# Reading a nanobody interface one mutation at a time

The target is Prp, a ribosomal-processing cysteine protease from Aminiphilus, and the binder is a nanobody. Residues are numbered sequentially along each chain.

Target sequence: MTTVRVFRREGAIAAVIAEGHTGYAPSGQDIVCAGVSVLMQCLQVGLEDVIGLRNADVVCDEKNGMMSIRWHDGDHPCVAVLAESIVRSMYGIAAGYPEMVRIIEEDHHADFQPSAFRA
Starting binder sequence: QVQLQESGGGLVQAGGSLRLSCTVSGRTLSIAAMGWFRQAAGKGREFVAAMRIFDDGTYHTDSVKGRFTISKDSAKNTMYLQMNSLKPEDTAVYYCAHITLSLSFKNEANWDNWGQGTQVTVSS

Computed backbone of the complex, before any changes:
């Protein structure tokens, strides 16, 4: 089961964390995990390389199959377009594969990200 | 193309209740959330409450938390704002609006379409 957590601060998407164990999927279901991983990589590339955010925090924990992307520019329209597209695509995967992917929404009025997401 | 129409405003005594309605018509496909703002005489519009479309997550500004409840009836394409324990300070024109992208709700410039507004007057 892969879990995608979407963190929001006063409505704005502020972080996405993908985690879970999908290594027991038999034929063809690795594609679902790959889809989530590609969407997370697209989010990172869009934030860091295309938009050029300096303050995006990316953490990869290969041991636990976890990737965390967090940023602080919630009112940046280009970030919002990118993040909305990625998150809606995650919902699409979860709707097609509910036994393999779930989305958890985390709504925060004032969010204080713990330093545990840093290397 | 999206049309928003508020109703349910009026005059009410302090401590009373009102329920505002916002009926949505036209195309609504590109909506992240629906919400309410209010504008008191001589002041700017301020955020009151919002509801996300995908998972019904709700947000309320601190001054109305516990007194106002946002809800929806998808079959009627209607969003509601239940306002209880009303105070004279709640007197304002109330606007419903929608936001297309998950941007900060408190910034009115982030919201795409607005209703005409409905007056709520709370007398002491």
């Amino acid at each position: 089961m892969t879990t995608v957590r979407v963190f929001r601060r006063e409505g704005a998407i502020a972080a996405v964390i993908a985690e879970g164990h999908t290594g027991y999927a038999p034929s063809g279901q690795d594609i679902v995990c790959a889809g989530v991983s590609v969407l997370m990589q697209c989010l990172q590339v869009g934030l860091e390389d295309v938009i050029g955010l300096r303050n995006a925090d990316v953490v990869c924990d290969e041991k636990n199959g976890m990737m965390s992307i967090r940023w602080h520019d919630g009112d940046h329209p280009c970030v919002a377009v990118l993040a909305e597209s990625i998150v809606r695509s995650m919902y699409g995967i979860a709707a097609g594969y509910p036994e393999m992917v779930r989305i958890i929404e985390e709504d925060h009025h004032a969010d204080f990200q713990p330093s545990a997401f840093r290397a | 193309q999206v049309q928003l129409q508020e109703s349910g405003g009026g005059l009410v005594q302090a401590g009373g209740s009102l329920r505002l309605s916002c009926t949505v018509s036209g195309r609504t496909l590109s909506i992240a959330a629906m919400g309410w703002f209010r504008q008191a005489a001589g002041k700017g519009r301020e955020f009151v409450a919002a509801m996300r479309i995908f998972d019904d997550g709700t947000y309320h500004t601190d001054s109305v938390k516990g007194r106002f409840t946002i809800s929806k009836d998808s079959a009627k394409n209607t969003m509601y704002l239940q306002m209880n324990s009303l105070k004279p300070e709640d007197t304002a024109v109330y606007y419903c609006a929608h936001i297309t992208l998950s941007l900060s709700f408190k910034n009115e410039a982030n919201w795409d379409n607005w209703g005409q507004g409905t007056q709520v007057t709370v007398s002491s």

The structures and the effects described here were computed from modelled interfaces; none was measured in an experiment.

1. What happens if A32, in the binder's CDR1, gains a hydroxyl group through the mutation A32S? Predicted affinity is about the same, so the starting design remains the incumbent, the best design so far. Both alanine and serine only graze the target's E84 and R88. Elsewhere, the backbones of the binder's S30 and T100 pick up hydrogen bonds to the target's R88, and the binder's R52 now packs against the target's E105, yet no overall gain follows. The likely reason for the small effect is that serine is scarcely larger than alanine.

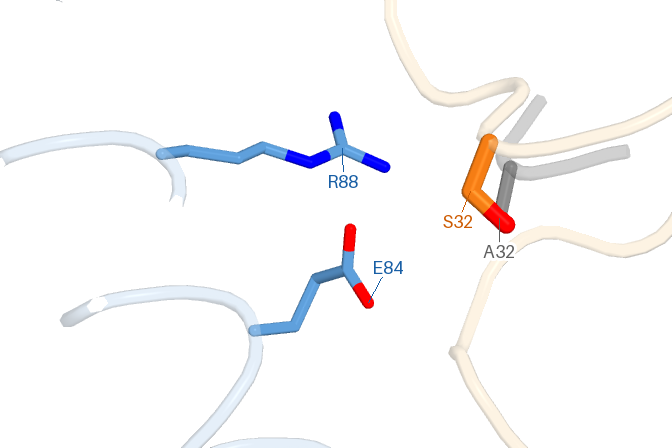
A32S in close-up, with the old side chain gray, the new one orange, and the target's E84 and R88 blue. The close-ups each come from a single predicted structure, whose polar contacts are dashed; the text goes by what most predictions agree on, which may be fewer bonds.

2. In the binder's CDR3, could one hydrophobic side chain do better than another at position 103, as in L103M? This mutation is expected to help, and the variant becomes the new incumbent. Leucine packs against the target's D75 and A80, and methionine does the same. What differs is next door, where the side chain of the binder's S104 now hydrogen-bonds to the target's D75. Methionine is unbranched and more flexible than leucine, which may let this stretch settle more comfortably, though the contacts alone don't prove it.

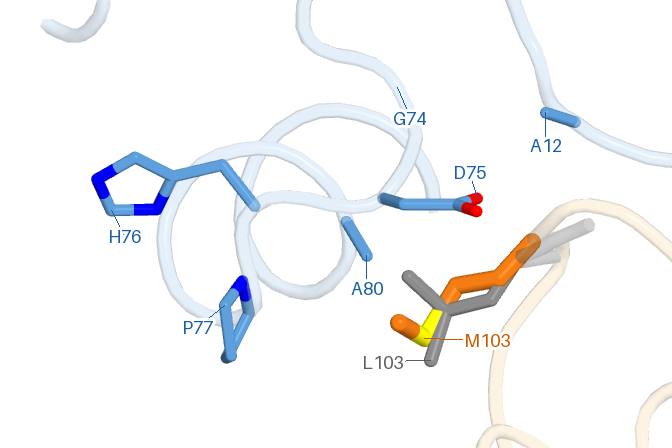
L103M in close-up, with the target's A12, G74, D75, H76, P77 and A80.

3. Next along CDR3 is the binder's S104, which hydrogen-bonds to the target's D75 through both its backbone and its side chain. Does a larger polar group serve as well there, in S104N? It is expected to make little difference, and the incumbent stays. Asparagine keeps the backbone hydrogen bond to D75 but loses the one from the side chain. The binder's Y59 and F105 also stop packing against the target's E10. These losses would suggest a weaker design, and the contacts don't explain why the prediction holds level.

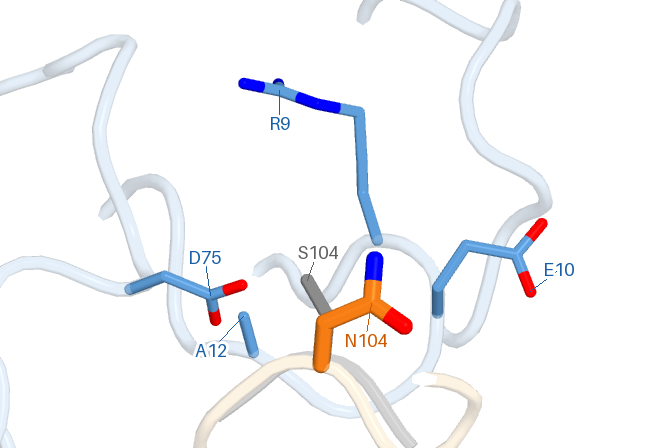
S104N in close-up, with the target's R9, E10, A12 and D75.

4. The target's D75 is acidic, so would a positive charge at the same binder position pay off, in S104K? The mutation is expected to hurt badly, and the incumbent is kept. Serine's two hydrogen bonds to D75 can't be compared with anything new, because the model finds no placement of this variant that it trusts. Lysine is much longer than serine as well as charged, and its size is a plausible problem in a spot where serine fits closely. Opposite charge is evidently not enough to rescue it in the prediction.

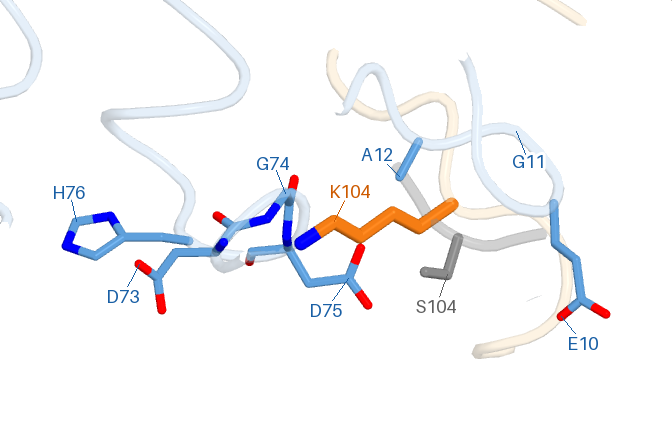
S104K laid onto the earlier design's pose, with the target's E10, G11, A12, D73, G74, D75 and H76.

5. In the binder's CDR2, F54 packs against the target's R88. What if the aromatic ring gives way to a smaller, aliphatic side chain, in F54L? Predicted affinity is higher, and this variant takes over as the incumbent, carrying both L103M and F54L. Leucine still packs against R88 and now reaches the target's Y91 too. A compact, flexible hydrophobic group probably nestles between these two residues more easily than a flat, rigid ring.

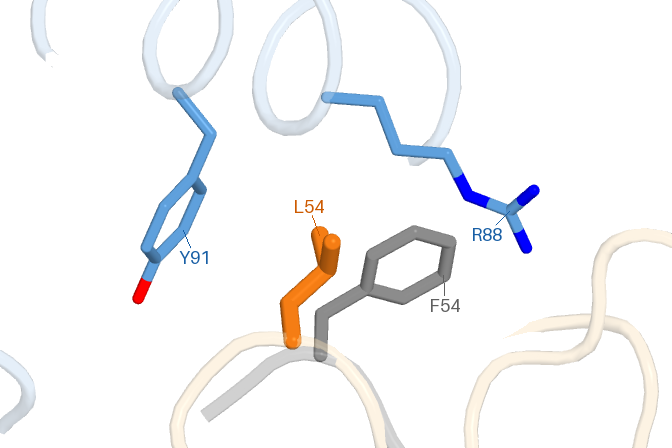
F54L in close-up, with the target's R88 and Y91.

6. Two positions along in CDR2, does the binder miss its acidic side chain if D56 is cut back to glycine, in D56G? Hardly at all: the variant is predicted to bind about as well as the incumbent, which stays in place. Neither aspartate nor glycine makes a steady contact with the target. A side chain that touches nothing probably has little to lose.

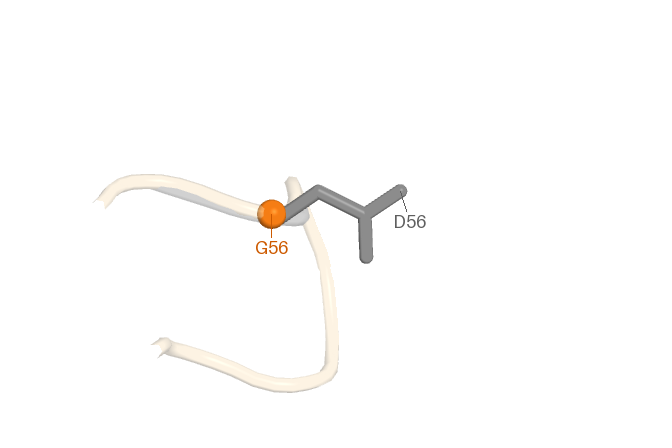
D56G in close-up, where no target residue is close enough to be drawn.

7. The binder's R52, also in CDR2, is a positively charged residue. Can a large aromatic one stand in for it, in R52Y? Predicted affinity is much lower, and the incumbent is unchanged. Arginine forms salt bridges with the target's E105 and D107 while packing on the target's R8, despite the like charge. Tyrosine keeps only the packing on R8. The binder's Y59 also loses its hydrogen bond to D107 and its packing there. The most likely cause is the missing positive charge, which leaves two acidic target residues without their partner.

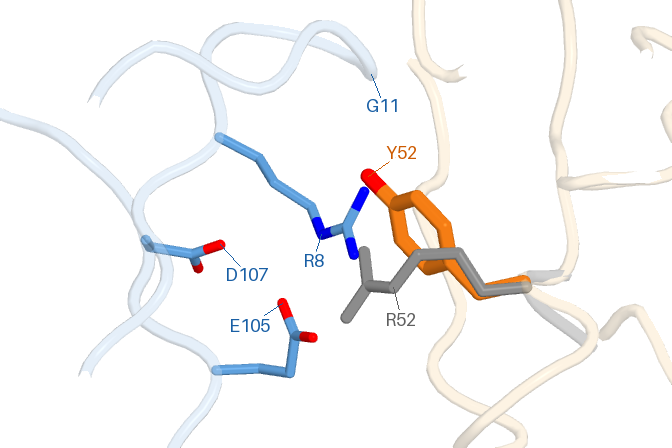
R52Y in close-up, with the target's R8, G11, E105 and D107.

8. How much can a single hydroxyl matter? S102, in the binder's CDR3, loses its own in S102A. The mutation is expected to hurt, and the incumbent holds. Serine's side chain hydrogen-bonds to the target's R8 and E84, and both bonds vanish with alanine. A backbone-to-backbone hydrogen bond with the target's I13 goes as well, while the packing on I13 and the backbone hydrogen bond to E84 survive. Alanine is nearly the same size but can't form side-chain hydrogen bonds, which fits the predicted loss.

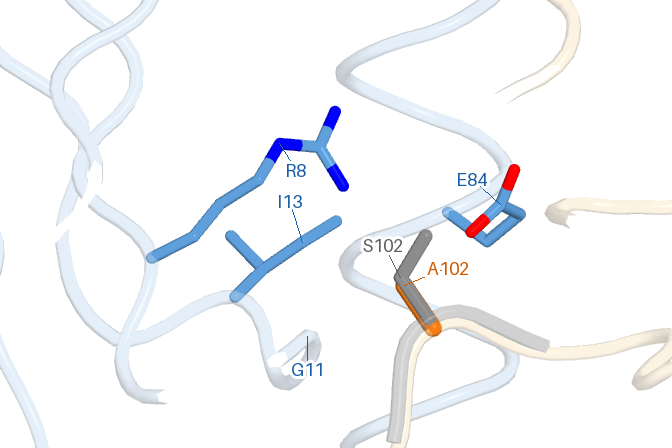
S102A in close-up, with the target's R8, G11, I13 and E84.

9. Does the same hold for trimming a methyl group rather than a hydroxyl, at the binder's T100 in CDR3, with T100S? Here predicted affinity barely moves, and the incumbent remains. Threonine's listed contact is a backbone hydrogen bond to the target's R88, and serine preserves it. Farther off, the binder's Y59 trades its hydrogen bond and packing on the target's D107 for a hydrogen bond to the target's E10. Since the contact at position 100 comes from the backbone, a modest change of side chain probably counts for little.

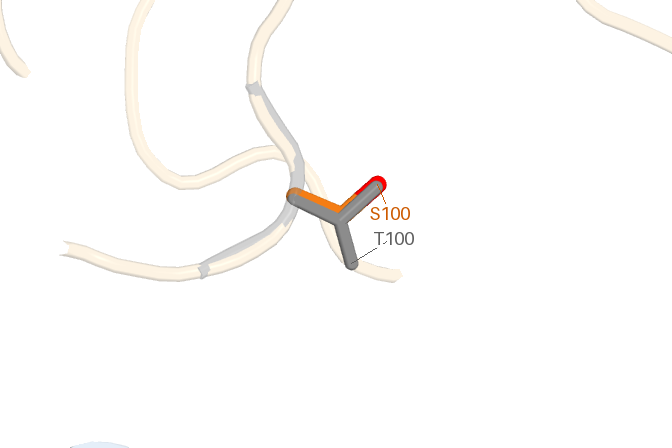
T100S in close-up, where no target residue is close enough to be drawn.

10. N107, in the binder's CDR3, only brushes the target's D75. Would an arginine there, N107R, turn this light touch into something stronger? The mutation is expected to be neutral overall, so the incumbent stands. Arginine does form a salt bridge with D75, as their opposite charges allow. At the same time, the binder's N110 loses its own hydrogen bond to D75. The gain and the loss may roughly cancel, since both involve the same target residue.

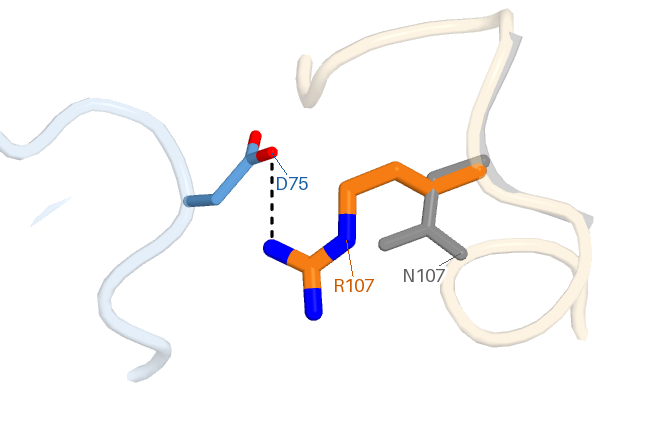
N107R in close-up, with the target's D75.

11. Back at the binder's R52, what if the charge is not just removed but reversed, in R52E? Predicted affinity falls sharply, and the incumbent is retained. The arginine's salt bridges with the target's E105 and D107 have no counterpart here, as the model offers no reliable placement for the variant. Glutamate would bring a negative charge towards two negative target residues, so repulsion is a reasonable explanation.

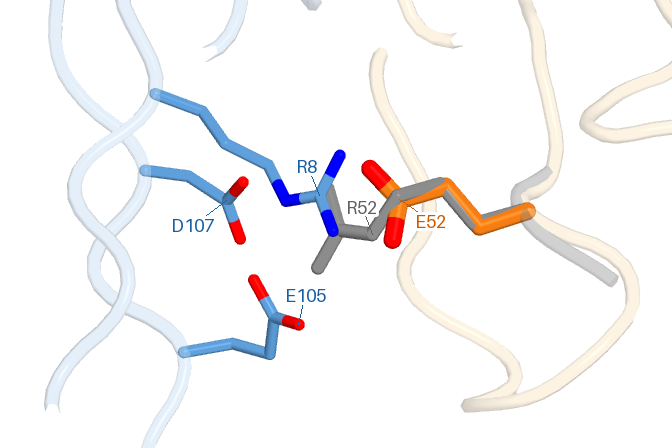
R52E laid onto the earlier design's pose, with the target's R8, E105 and D107.

12. At position 103 the incumbent now has methionine. Might a bulkier, aromatic group fill the space better, in M103F? It is expected to hurt, and the incumbent survives. Phenylalanine keeps the packing on the target's D75 and A80 and adds P77, so it touches more of the target, not less. However, the binder's N110 loses its hydrogen bond to D75. The rigid ring may disturb its surroundings more than the extra contact repays.

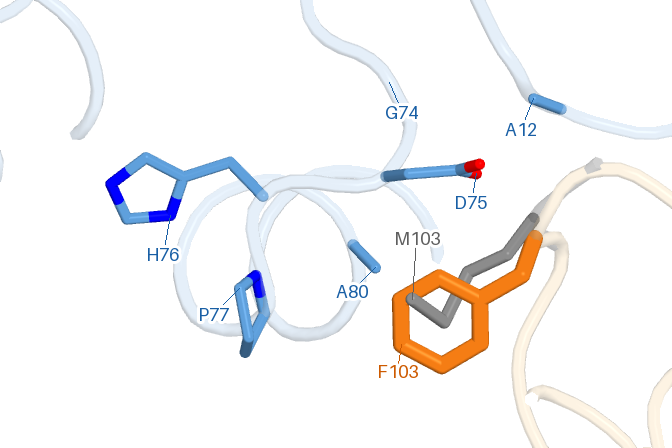
M103F in close-up, with the target's A12, G74, D75, H76, P77 and A80.

13. The binder's S30, in CDR1, hydrogen-bonds to the target's R88 through both backbone and side chain. Facing a positive residue, would a negative one do more, in S30D? The predicted effect is negligible, and the incumbent is not replaced. Aspartate retains the backbone hydrogen bond but not the side-chain one, and no salt bridge with R88 appears. The binder's Y59 also drops its hydrogen bond to the target's D107. Why these losses cost so little is not clear from the contacts.

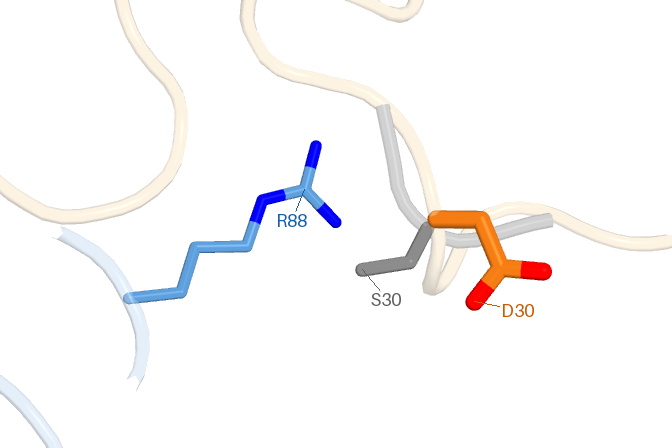
S30D in close-up, with the target's R88.

14. What if the binder's position 103 has no side chain at all, in M103G? Predicted affinity drops a long way, and the incumbent stays. Methionine's packing on the target's D75 and A80 has nothing to replace it, and the model can't place this variant with any confidence. Glycine removes the hydrophobic group and also loosens the backbone, and either effect could contribute.

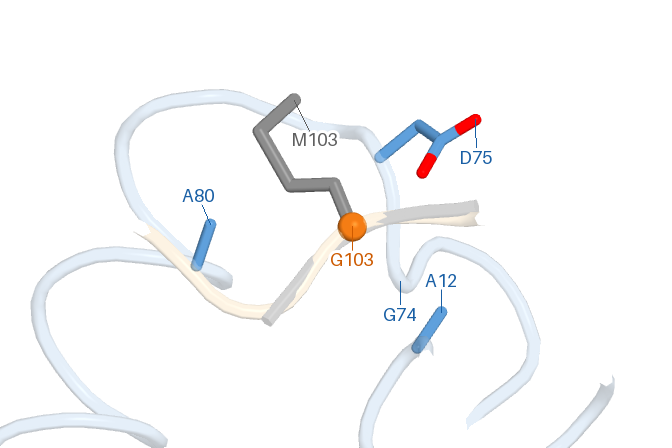
M103G in close-up, with the target's A12, G74, D75 and A80.

15. Returning to the binder's A32 in CDR1, can it accept a polar side chain larger than serine, in A32N? This one is expected to hurt, leaving the incumbent as it was. Alanine lightly touches the target's E84 and R88; asparagine touches both just as lightly and grazes R8 too. The added bulk and polarity seem to bring no firm contact in return.

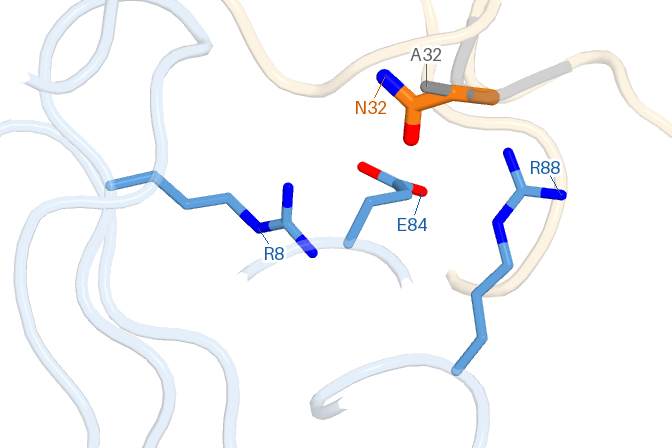
A32N in close-up, with the target's R8, E84 and R88.

16. And if the added bulk at the same position is hydrophobic instead, in A32F? The mutation is expected to hurt severely, and the incumbent is again kept. Alanine's light touches on the target's E84 and R88 give way to no dependable modelled placement. A large aromatic ring is probably too big for the narrow space beside these residues.

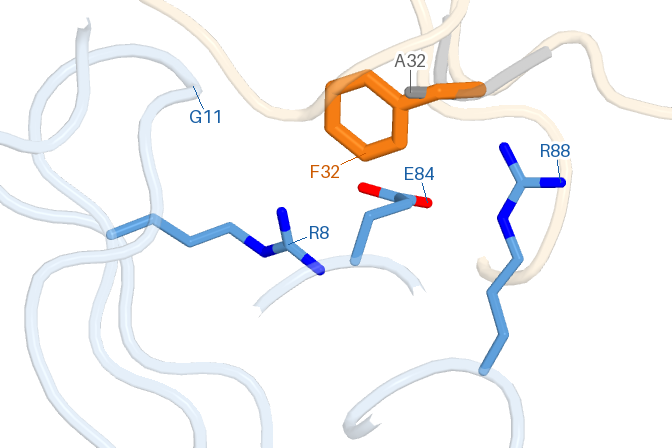
A32F in close-up, with the target's R8, G11, E84 and R88.

The overall best design is therefore the incumbent carrying L103M and F54L. Its predicted affinity is far higher than that of the starting design, although the modelled interface earns only moderate confidence.

Final binder sequence: QVQLQESGGGLVQAGGSLRLSCTVSGRTLSIAAMGWFRQAAGKGREFVAAMRILDDGTYHTDSVKGRFTISKDSAKNTMYLQMNSLKPEDTAVYYCAHITLSMSFKNEANWDNWGQGTQVTVSS

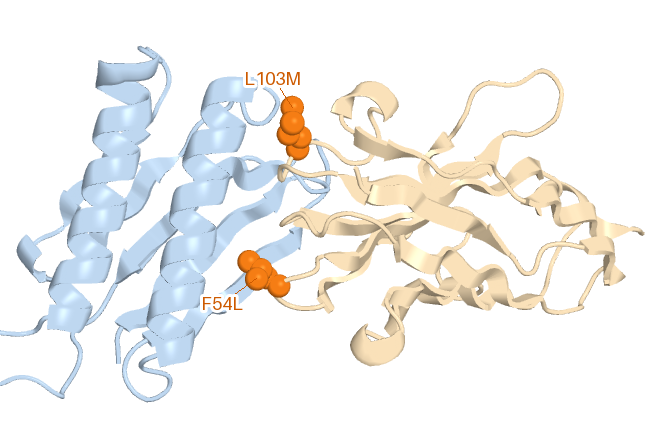
The whole final complex, with the target pale blue, the binder pale orange, and the side chains that differ from the start shown as orange spheres.

What, then, does this target want from a binder? The predictions favor a positive charge at binder position 52, facing the target's E105 and D107; both an uncharged and a negative replacement are expected to cost a great deal. At 102 they favor serine, whose hydroxyl can reach the target's R8 and E84. At 103 they favor a flexible, medium-sized hydrophobic side chain beside D75 and A80: methionine over leucine, with phenylalanine too bulky and glycine far too little. At 54, leucine against R88 and Y91 is preferred to phenylalanine.

Other places mainly ask for restraint. Position 32 should stay small, since serine is tolerated but asparagine and phenylalanine are not. Position 104 accepts serine or asparagine beside D75, but not lysine. The single mutations tried at 30, 56, 100 and 107 change little, so those positions look more forgiving, at least for the replacements tested. The broader lesson is to match the target's charges where a firm salt bridge already exists, and not to assume that an extra charge or a larger contact will improve the predicted binding.